# Fitting a minibinder to a Streptomyces DUF6406 domain

This site asks a binder to satisfy charged and greasy groups at once. Its strands display lysine and arginine beside isoleucine and valine, with acidic residues too, while its loops offer small hydrophobic patches and exposed backbone. Covering the nonpolar parts risks stripping water from polar groups that then need new partners.

The target is a DUF6406 domain-containing protein from Streptomyces: MAGGVSVSYWLGEKTHQESLYDDWVNSMAAEVLLRNGVPAKRDGVRFIVRSVHLPEGLPVSVDLVVVTDQERDHLLGIGDTFPVREETWVLDRVENLPTLDWRVVLRKVE

The starting design is a 69-residue minibinder: QRYYEFALGDGSVLNISPALARKYPRFFAEGEFDDEEDLLRAFRAMGDEEALRRLREAIRERRARKAAQ

A model of the two together, with the target as the first chain:
Amino acid sequence: MAGGVSVSYWLGEKTHQESLYDDWVNSMAAEVLLRNGVPAKRDGVRFIVRSVHLPEGLPVSVDLVVVTDQERDHLLGIGDTFPVREETWVLDRVENLPTLDWRVVLRKVE
Amino acid sequence: QRYYEFALGDGSVLNISPALARKYPRFFAEGEFDDEEDLLRAFRAMGDEEALRRLREAIRERRARKAAQ
């Protein structure tokens, strides 16, 4: 079955070393990776890329939906910022264009 | 095969139509949702009203199956 199985990345019990790595990444990265068709959730915020537009001769633009208690739509170019609660985030890059296996990377500005 | 099983974090299992699963294969293969409300909020944001209708039908069918037991 290609769908219908929510295979969480069940990593079993975290080791002390894995916990330190996770803490390090969370304190630094503040990046959210969104694969085509896969929403991401972080700290109670859901991020959804509705579409990625790559018109000939024009910069890429991303239709992003940010879901907290409300839904807010953003049409973003690379480097554009958008609010998430009291934080500012930026559309950092889009990888693997022009393929259908693209990835959108969002980064918290702080 | 009339449906694909999709498990939520709360243990609920939805029967997703083949058409819905084919249109959004990564969503259902890789998406993680706590419960039906979480799933609906994320899927509504995708902006496909017909697909959302089909998802709501799957939820209603699950609820009907549980009520019959």
């Amino acid at each position: 079955m290609a769908g219908g199985v929510s295979v969480s990345y069940w990593l079993g019990e975290k080791t002390h070393q894995e916990s330190l790595y996770d803490d390090w990444v969370n304190s630094m990265a503040a990046e959210v990776l969104l694969r085509n068709g896969v929403p991401a959730k972080r700290d109670g915020v859901r991020f959804i890329v509705r579409s990625v537009h790559l018109p000939e001769g024009l910069p890429v633009s991303v239709d992003l939906v940010v879901v907290t208690d409300q839904e807010r739509d953003h049409l973003l170019g690379i480097g554009d910022t958008f609010p998430v609660r009291e934080e500012t985030w930026v559309l950092d890059r889009v990888e693997n264009l022009p393929t259908l296996d693209w990835r959108v990377v969002l980064r918290k500005v702080e | 095969q009339r449906y694909y099983e999709f498990a939520l974090g709360d243990g609920s299992v939805l029967n997703i139509s083949p058409a819905l699963a084919r249109k959004y294969p990564r969503f259902f293969a890789e998406g993680e949702f706590d419960d039906e409300e979480d799933l609906l909020r994320a899927f509504r944001a995708m902006g496909d009203e017909e697909a959302l209708r089909r998802l709501r039908e799957a939820i209603r069918e699950r609820r009907a199956r549980k009520a019959a037991q």

All structures and binding effects here are computed by a model, not measured. Every mutation is in the binder, and each mutant is compared with the parent sequence, meaning the best design up to that point.

## 1. R26K

Predicted binding is reduced. Arg26, in the binder's second helix, lies against target Val38 and forms a salt bridge with target Asp101, despite the like charge of target Arg35 nearby. With lysine, the model cannot place the binder reliably. The charge is conserved, so arginine's reach or its broad hydrogen-bonding head probably matters.

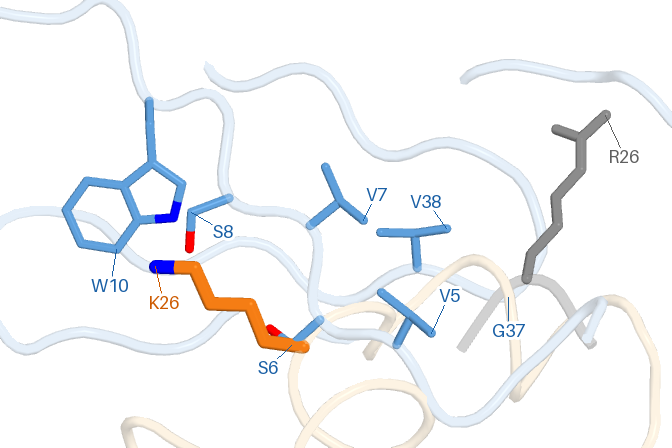
R26K overlaid on the parent pose near target Gly37 and Val38, with the old side chain gray, the new one orange and target residues blue. The close-ups each come from a single predicted structure, whose polar contacts are dashed; the text follows the consensus of the predictions, so the two can differ.

## 2. D38G

This mutant ranks worse. Binder Asp38, in the third helix, forms salt bridges with both Lys41 and Arg46 of the target. Glycine can make neither and tends to loosen helices, and either effect could explain why the docking becomes uncertain.

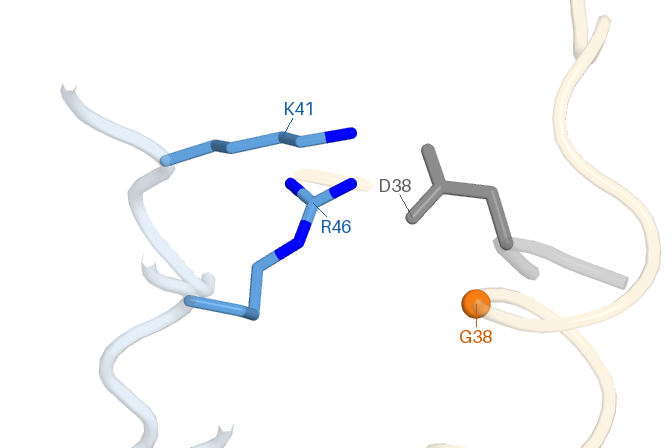
D38G overlaid on the parent pose, with target Lys41 and Arg46.

## 3. F33Q/R41K

Predicted binding is weaker. The binder's loop residue Phe33 rests against target Arg46, and its third-helix Arg41 hydrogen bonds to the backbone of target Thr68. Glutamine removes a ring suited to lying along an arginine, and lysine shortens the hydrogen-bond donor. No dependable pose emerges, and either mutation could be responsible.

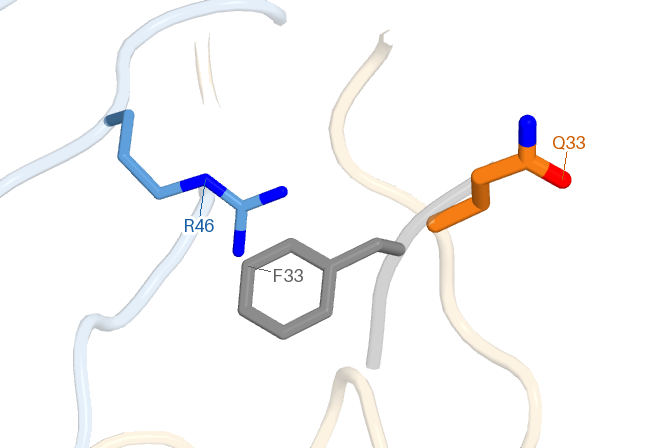
F33Q overlaid on the parent pose, with target Arg46.

## 4. A7L/D38E

The pair ranks worse. Ala7, in the binder's first strand, has no consistent target contact, so leucine there might act by crowding the fold. Glutamate keeps the charge that binder Asp38 presents to target Lys41 and Arg46 but adds length. The resulting complex is too uncertain to separate these effects.

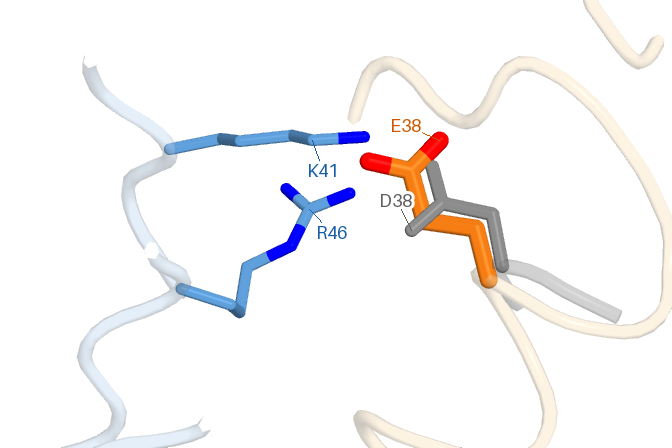
D38E overlaid on the parent pose, with target Lys41 and Arg46.

## 5. F27L/R44F

Predicted binding is reduced. Binder Phe27, in the second helix, covers target Pro39 and makes a backbone-to-backbone hydrogen bond with target Gly37. Third-helix Arg44 has no regular partner on the target. Losing the ring against proline is a plausible cost, but so is exposing a new phenylalanine, and the mutant has no trustworthy pose to inspect.

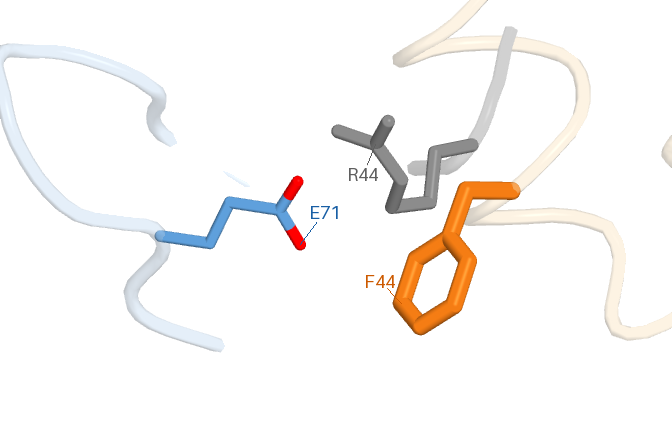
R44F overlaid on the parent pose, with target Glu71.

## 6. E32W/F33D

This combination ranks worse. Both binder loop residues engage target Arg46, Glu32 through a backbone hydrogen bond and Phe33 through packing. Aspartate might look like a natural partner for arginine, yet the model finds no settled arrangement. The lost ring or the bulky new tryptophan may disturb the loop.

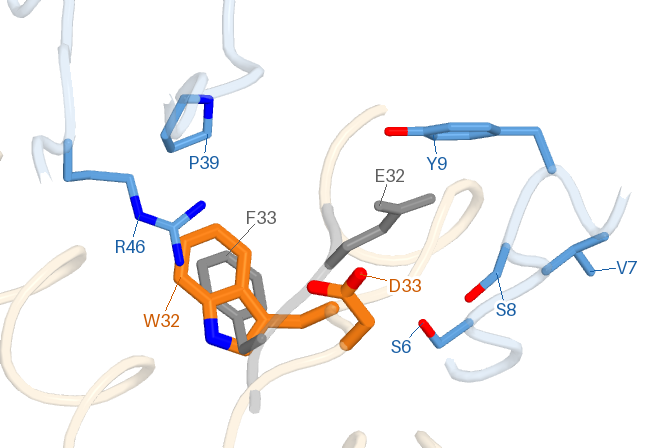
E32W/F33D overlaid on the parent pose, with target residues including Pro39 and Arg46.

## 7. M46D

Predicted binding is weaker. Binder Met46, at the end of the third helix, only grazes target Ile48 and Arg50. Aspartate could in principle pair with that arginine, but the binder's placement becomes doubtful. A short, charged side chain may be costly beside isoleucine, or methionine may be supporting the binder's own fold.

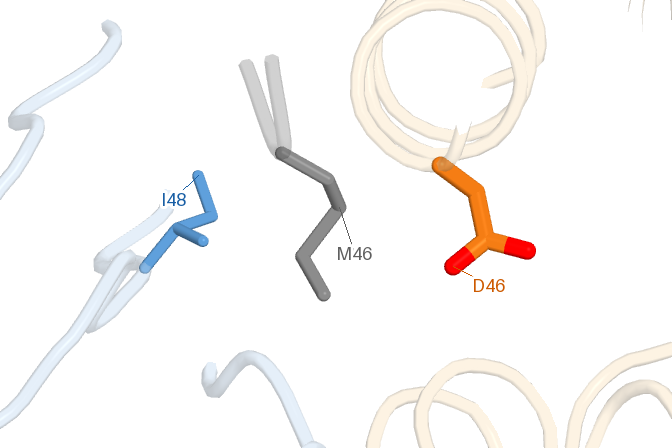
M46D overlaid on the parent pose, with target Ile48.

## 8. F27W/D38E

Predicted binding is essentially unchanged, so the parent sequence stays. Binder Trp27 still covers target Pro39, hydrogen bonds to the backbone of target Gly37 and now reaches target Ile48. Binder Glu38 keeps both salt bridges, which suggests that A7L was the trouble in mutant 4, though the context differs.

As the pose shifts, binder Arg26 trades target Asp101 for the backbone of target Asn36, and binder Ala45 loses target Ile48. Gains and losses may simply cancel.

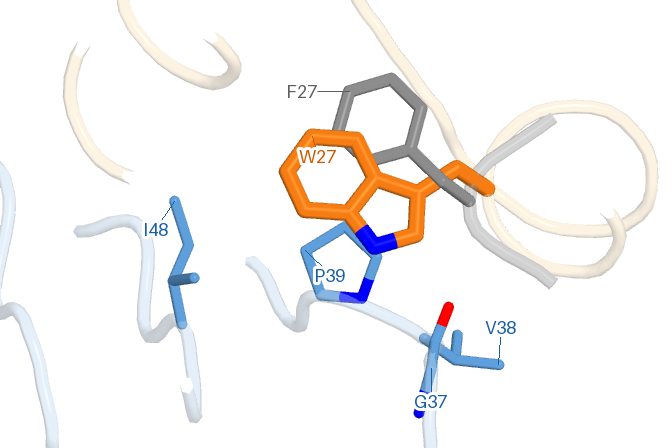
F27W with the old binder overlaid on the new pose, beside target Gly37, Val38, Pro39 and Ile48.

## 9. F6Y/D38R

This mutant ranks worse. Phe6, in the binder's first strand, makes no lasting target contact. Arginine at binder position 38 points a positive charge toward target Lys41 and Arg46, where aspartate formed salt bridges. Repulsion is the likely reason the docking turns unreliable, although F6Y is not tested alone.

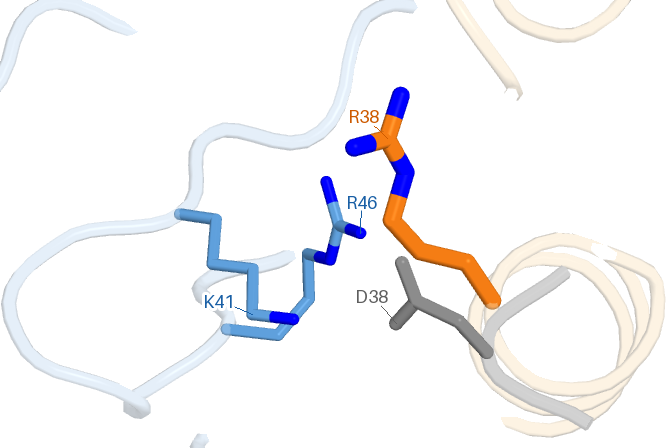
D38R overlaid on the parent pose, with target Lys41 and Arg46.

## 10. F33Y/A42T

Predicted binding is much stronger, and this becomes the parent sequence. Binder Tyr33 keeps an aromatic ring against target Arg46. In the third helix, Ala42 contacted only that arginine, whereas Thr42 also meets target Pro39 and Ile48 in an adjusted pose. The branched side chain seems to fill space that alanine left empty, but the tyrosine hydroxyl may contribute too.

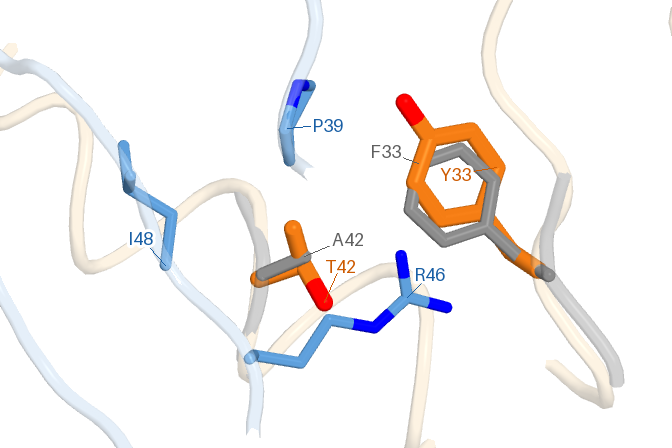
F33Y/A42T with target Pro39, Arg46 and Ile48.

## 11. G31A

Predicted binding is improved, and the mutation is carried forward. Gly31, in the binder's loop, just brushes target Val38, and alanine adds a light touch on target Pro39. A methyl group suits this nonpolar patch. With so little new contact, part of the benefit may come from making the loop less flexible.

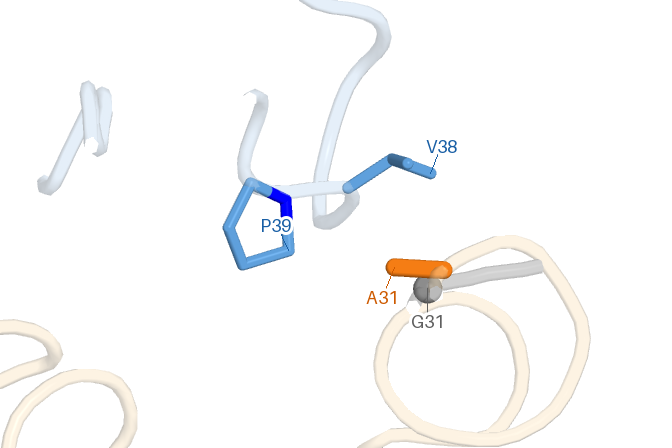
G31A with the old binder overlaid on the new pose, beside target Val38 and Pro39.

## 12. Y3F/R26Q

The mutant ranks far worse. Binder Tyr3 skims target Val5 and Ser6, and phenylalanine loses that contact. Binder Gln26 sits against target Gly37 and Val38 but lacks arginine's salt bridge to target Asp101.

The pose moves and picks up contacts, including a salt bridge from binder Glu30 to target Arg35. However, binder Phe27 loses its backbone bond to target Gly37, and binder Thr42 leaves target Pro39 and Ile48. These central losses probably outweigh the gains, whichever mutation causes them.

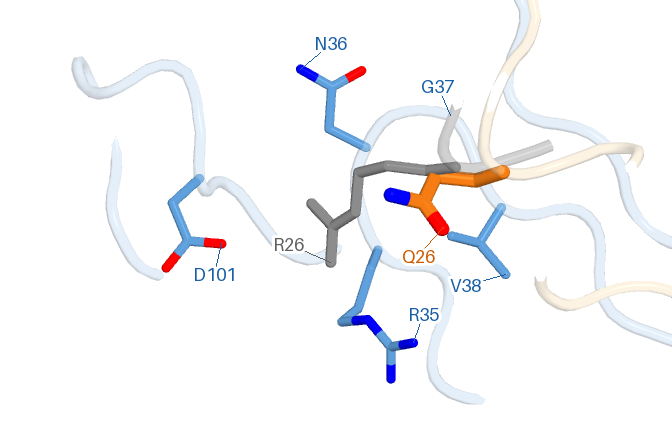
R26Q with target Arg35, Asn36, Gly37, Val38 and Asp101.

## 13. R26P

Predicted binding is sharply reduced. Proline cannot reproduce the reach of binder Arg26 along target Arg35 and Val38 to Asp101, and no credible pose remains. It also lacks a backbone NH and may distort the second helix, right beside the backbone bond made by binder Phe27.

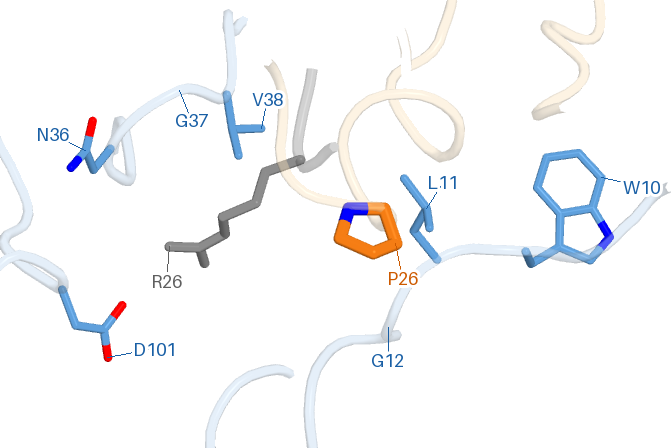
R26P overlaid on the parent pose, with target residues including Gly37, Val38 and Asp101.

## 14. R44T/G47Q

This mutant ranks better and becomes the parent sequence. Binder Thr44 lightly touches target Glu71, where arginine had no stable contact. In the loop after the third helix, Gln47 lies against target Arg50, which glycine scarcely reached. A long, neutral polar side chain can offer arginine surface without repelling it.

The pose also shifts, bringing binder Tyr4 against target Val5 and giving binder Glu5 a backbone-to-backbone hydrogen bond with the same valine. Binder Arg26 moves away from target Arg35 and gives up Asp101, so that salt bridge appears dispensable. Neither mutation can be credited alone.

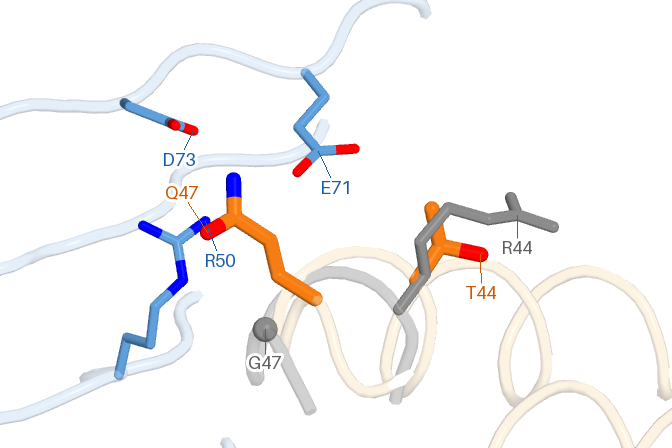
R44T/G47Q with target Arg50, Glu71 and Asp73.

## 15. F28L

Predicted binding is far weaker. Phe28, in the binder's second helix, has no persistent target contact, yet leucine leaves the complex poorly defined. The contacts do not explain this, though the ring may brace the binder's core.

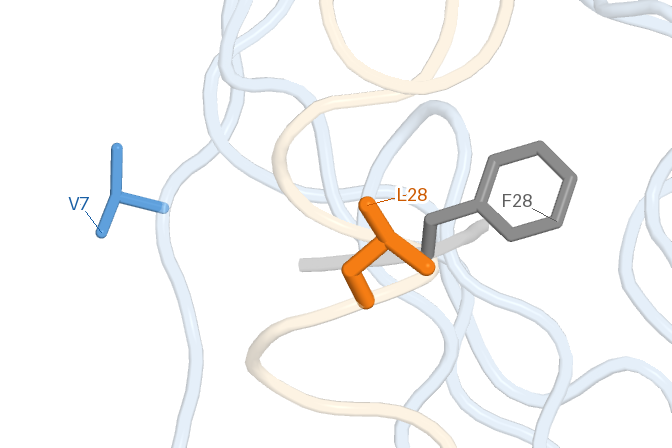
F28L with target Val7.

## 16. E5H/R26L

The pair ranks much worse. In the parent sequence, binder Arg26 now hydrogen bonds to the backbone of target Asn36 and rests on target Val38. Leucine retains only the valine contact. Binder His5 loses the first strand's backbone bond to target Val5, and in the shifted pose binder Tyr4 leaves that valine while binder Asp38 stops packing against target Lys41. Two anchors are lost together, so either may account for the decline.

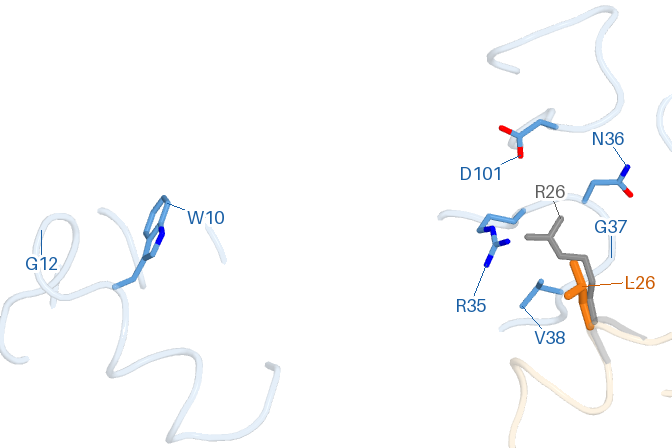
R26L with target residues including Asn36, Gly37 and Val38.

## 17. R26E/E30L

Predicted binding is greatly reduced. Glutamate at binder position 26 cannot donate arginine's hydrogen bond to the backbone of target Asn36, and may be repelled by target Asp101. Leucine should suit target Val38, which the binder's loop residue Glu30 leans on, but the model cannot dock the mutant convincingly. Position 26 is the likelier cause, given its other substitutions, though this is unproven.

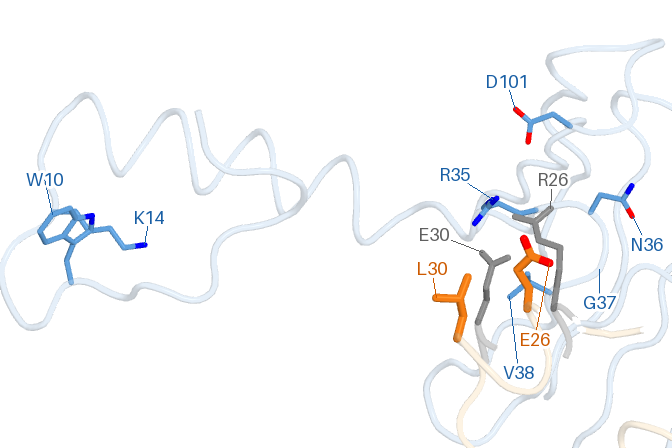
R26E/E30L with target residues including Arg35, Asn36, Val38 and Asp101.

## 18. E32D/D34S

This mutant ranks far worse. In the binder's loop, Glu32 makes a backbone hydrogen bond to target Arg46, and Asp34 forms a salt bridge with target Lys41. Serine removes the latter charge, while aspartate may alter the loop's preferred shape. Either could explain the lack of a well-defined complex.

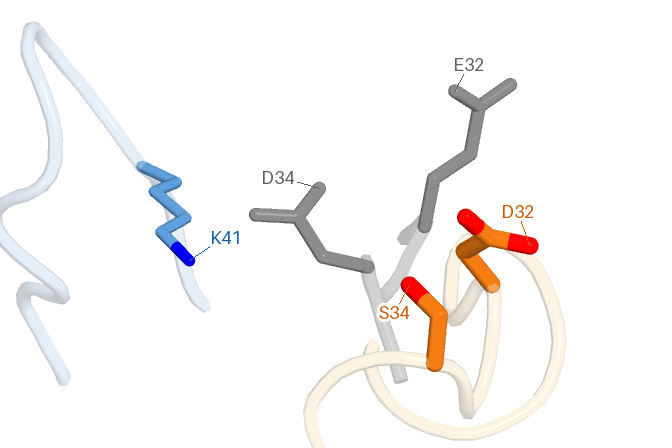
E32D/D34S overlaid on the parent pose, with target Lys41.

## What this target wants from a binder

The best design is mutant 14, which carries G31A/F33Y/A42T/R44T/G47Q. It ranks far better than the start and has a confidently predicted interface.

Its sequence is: QRYYEFALGDGSVLNISPALARKYPRFFAEAEYDDEEDLLRTFTAMQDEEALRRLREAIRERRARKAAQ

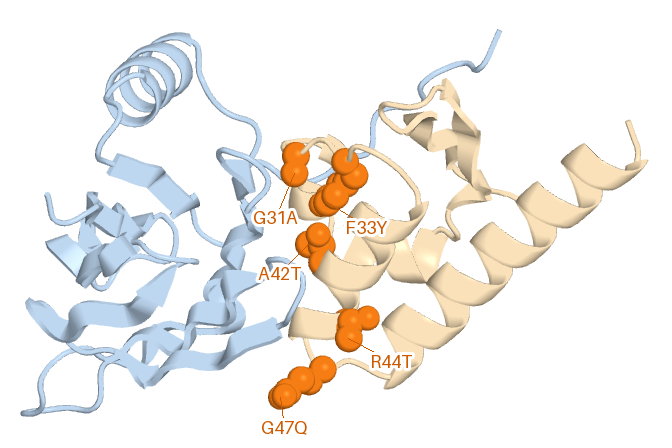
The final complex, with the target pale blue, the binder pale orange and side chains that differ from the start as orange spheres.

Around target Lys41 and Arg46, the predictions favor acids at binder positions 34 and 38 and an aromatic ring at 33. Across target Val38, Pro39 and Ile48, they favor close packing from an aromatic at binder position 27, alanine at 31 and threonine at 42, which also hydrogen bonds to target Arg46. Binder Ala45, Met46 and Gln47 extend this surface to target Val65 and Arg50.

Hydrogen bonds to the target's backbone frame the modelled site: binder Glu5 to Val5, Arg26 to Asn36, Phe27 to Gly37 and Arg41 to Thr68. Arginine is preferred at binder position 26, where every mutant with a replacement, even lysine, ranks worse.

The predictions argue against glycine or a positive charge at binder position 38, aspartate at 46 and replacing the rings at 27 or 33 with nonaromatic side chains, though several of these lessons rest on paired mutations. They also favor keeping binder Phe28, even though it makes no steady contact with the target.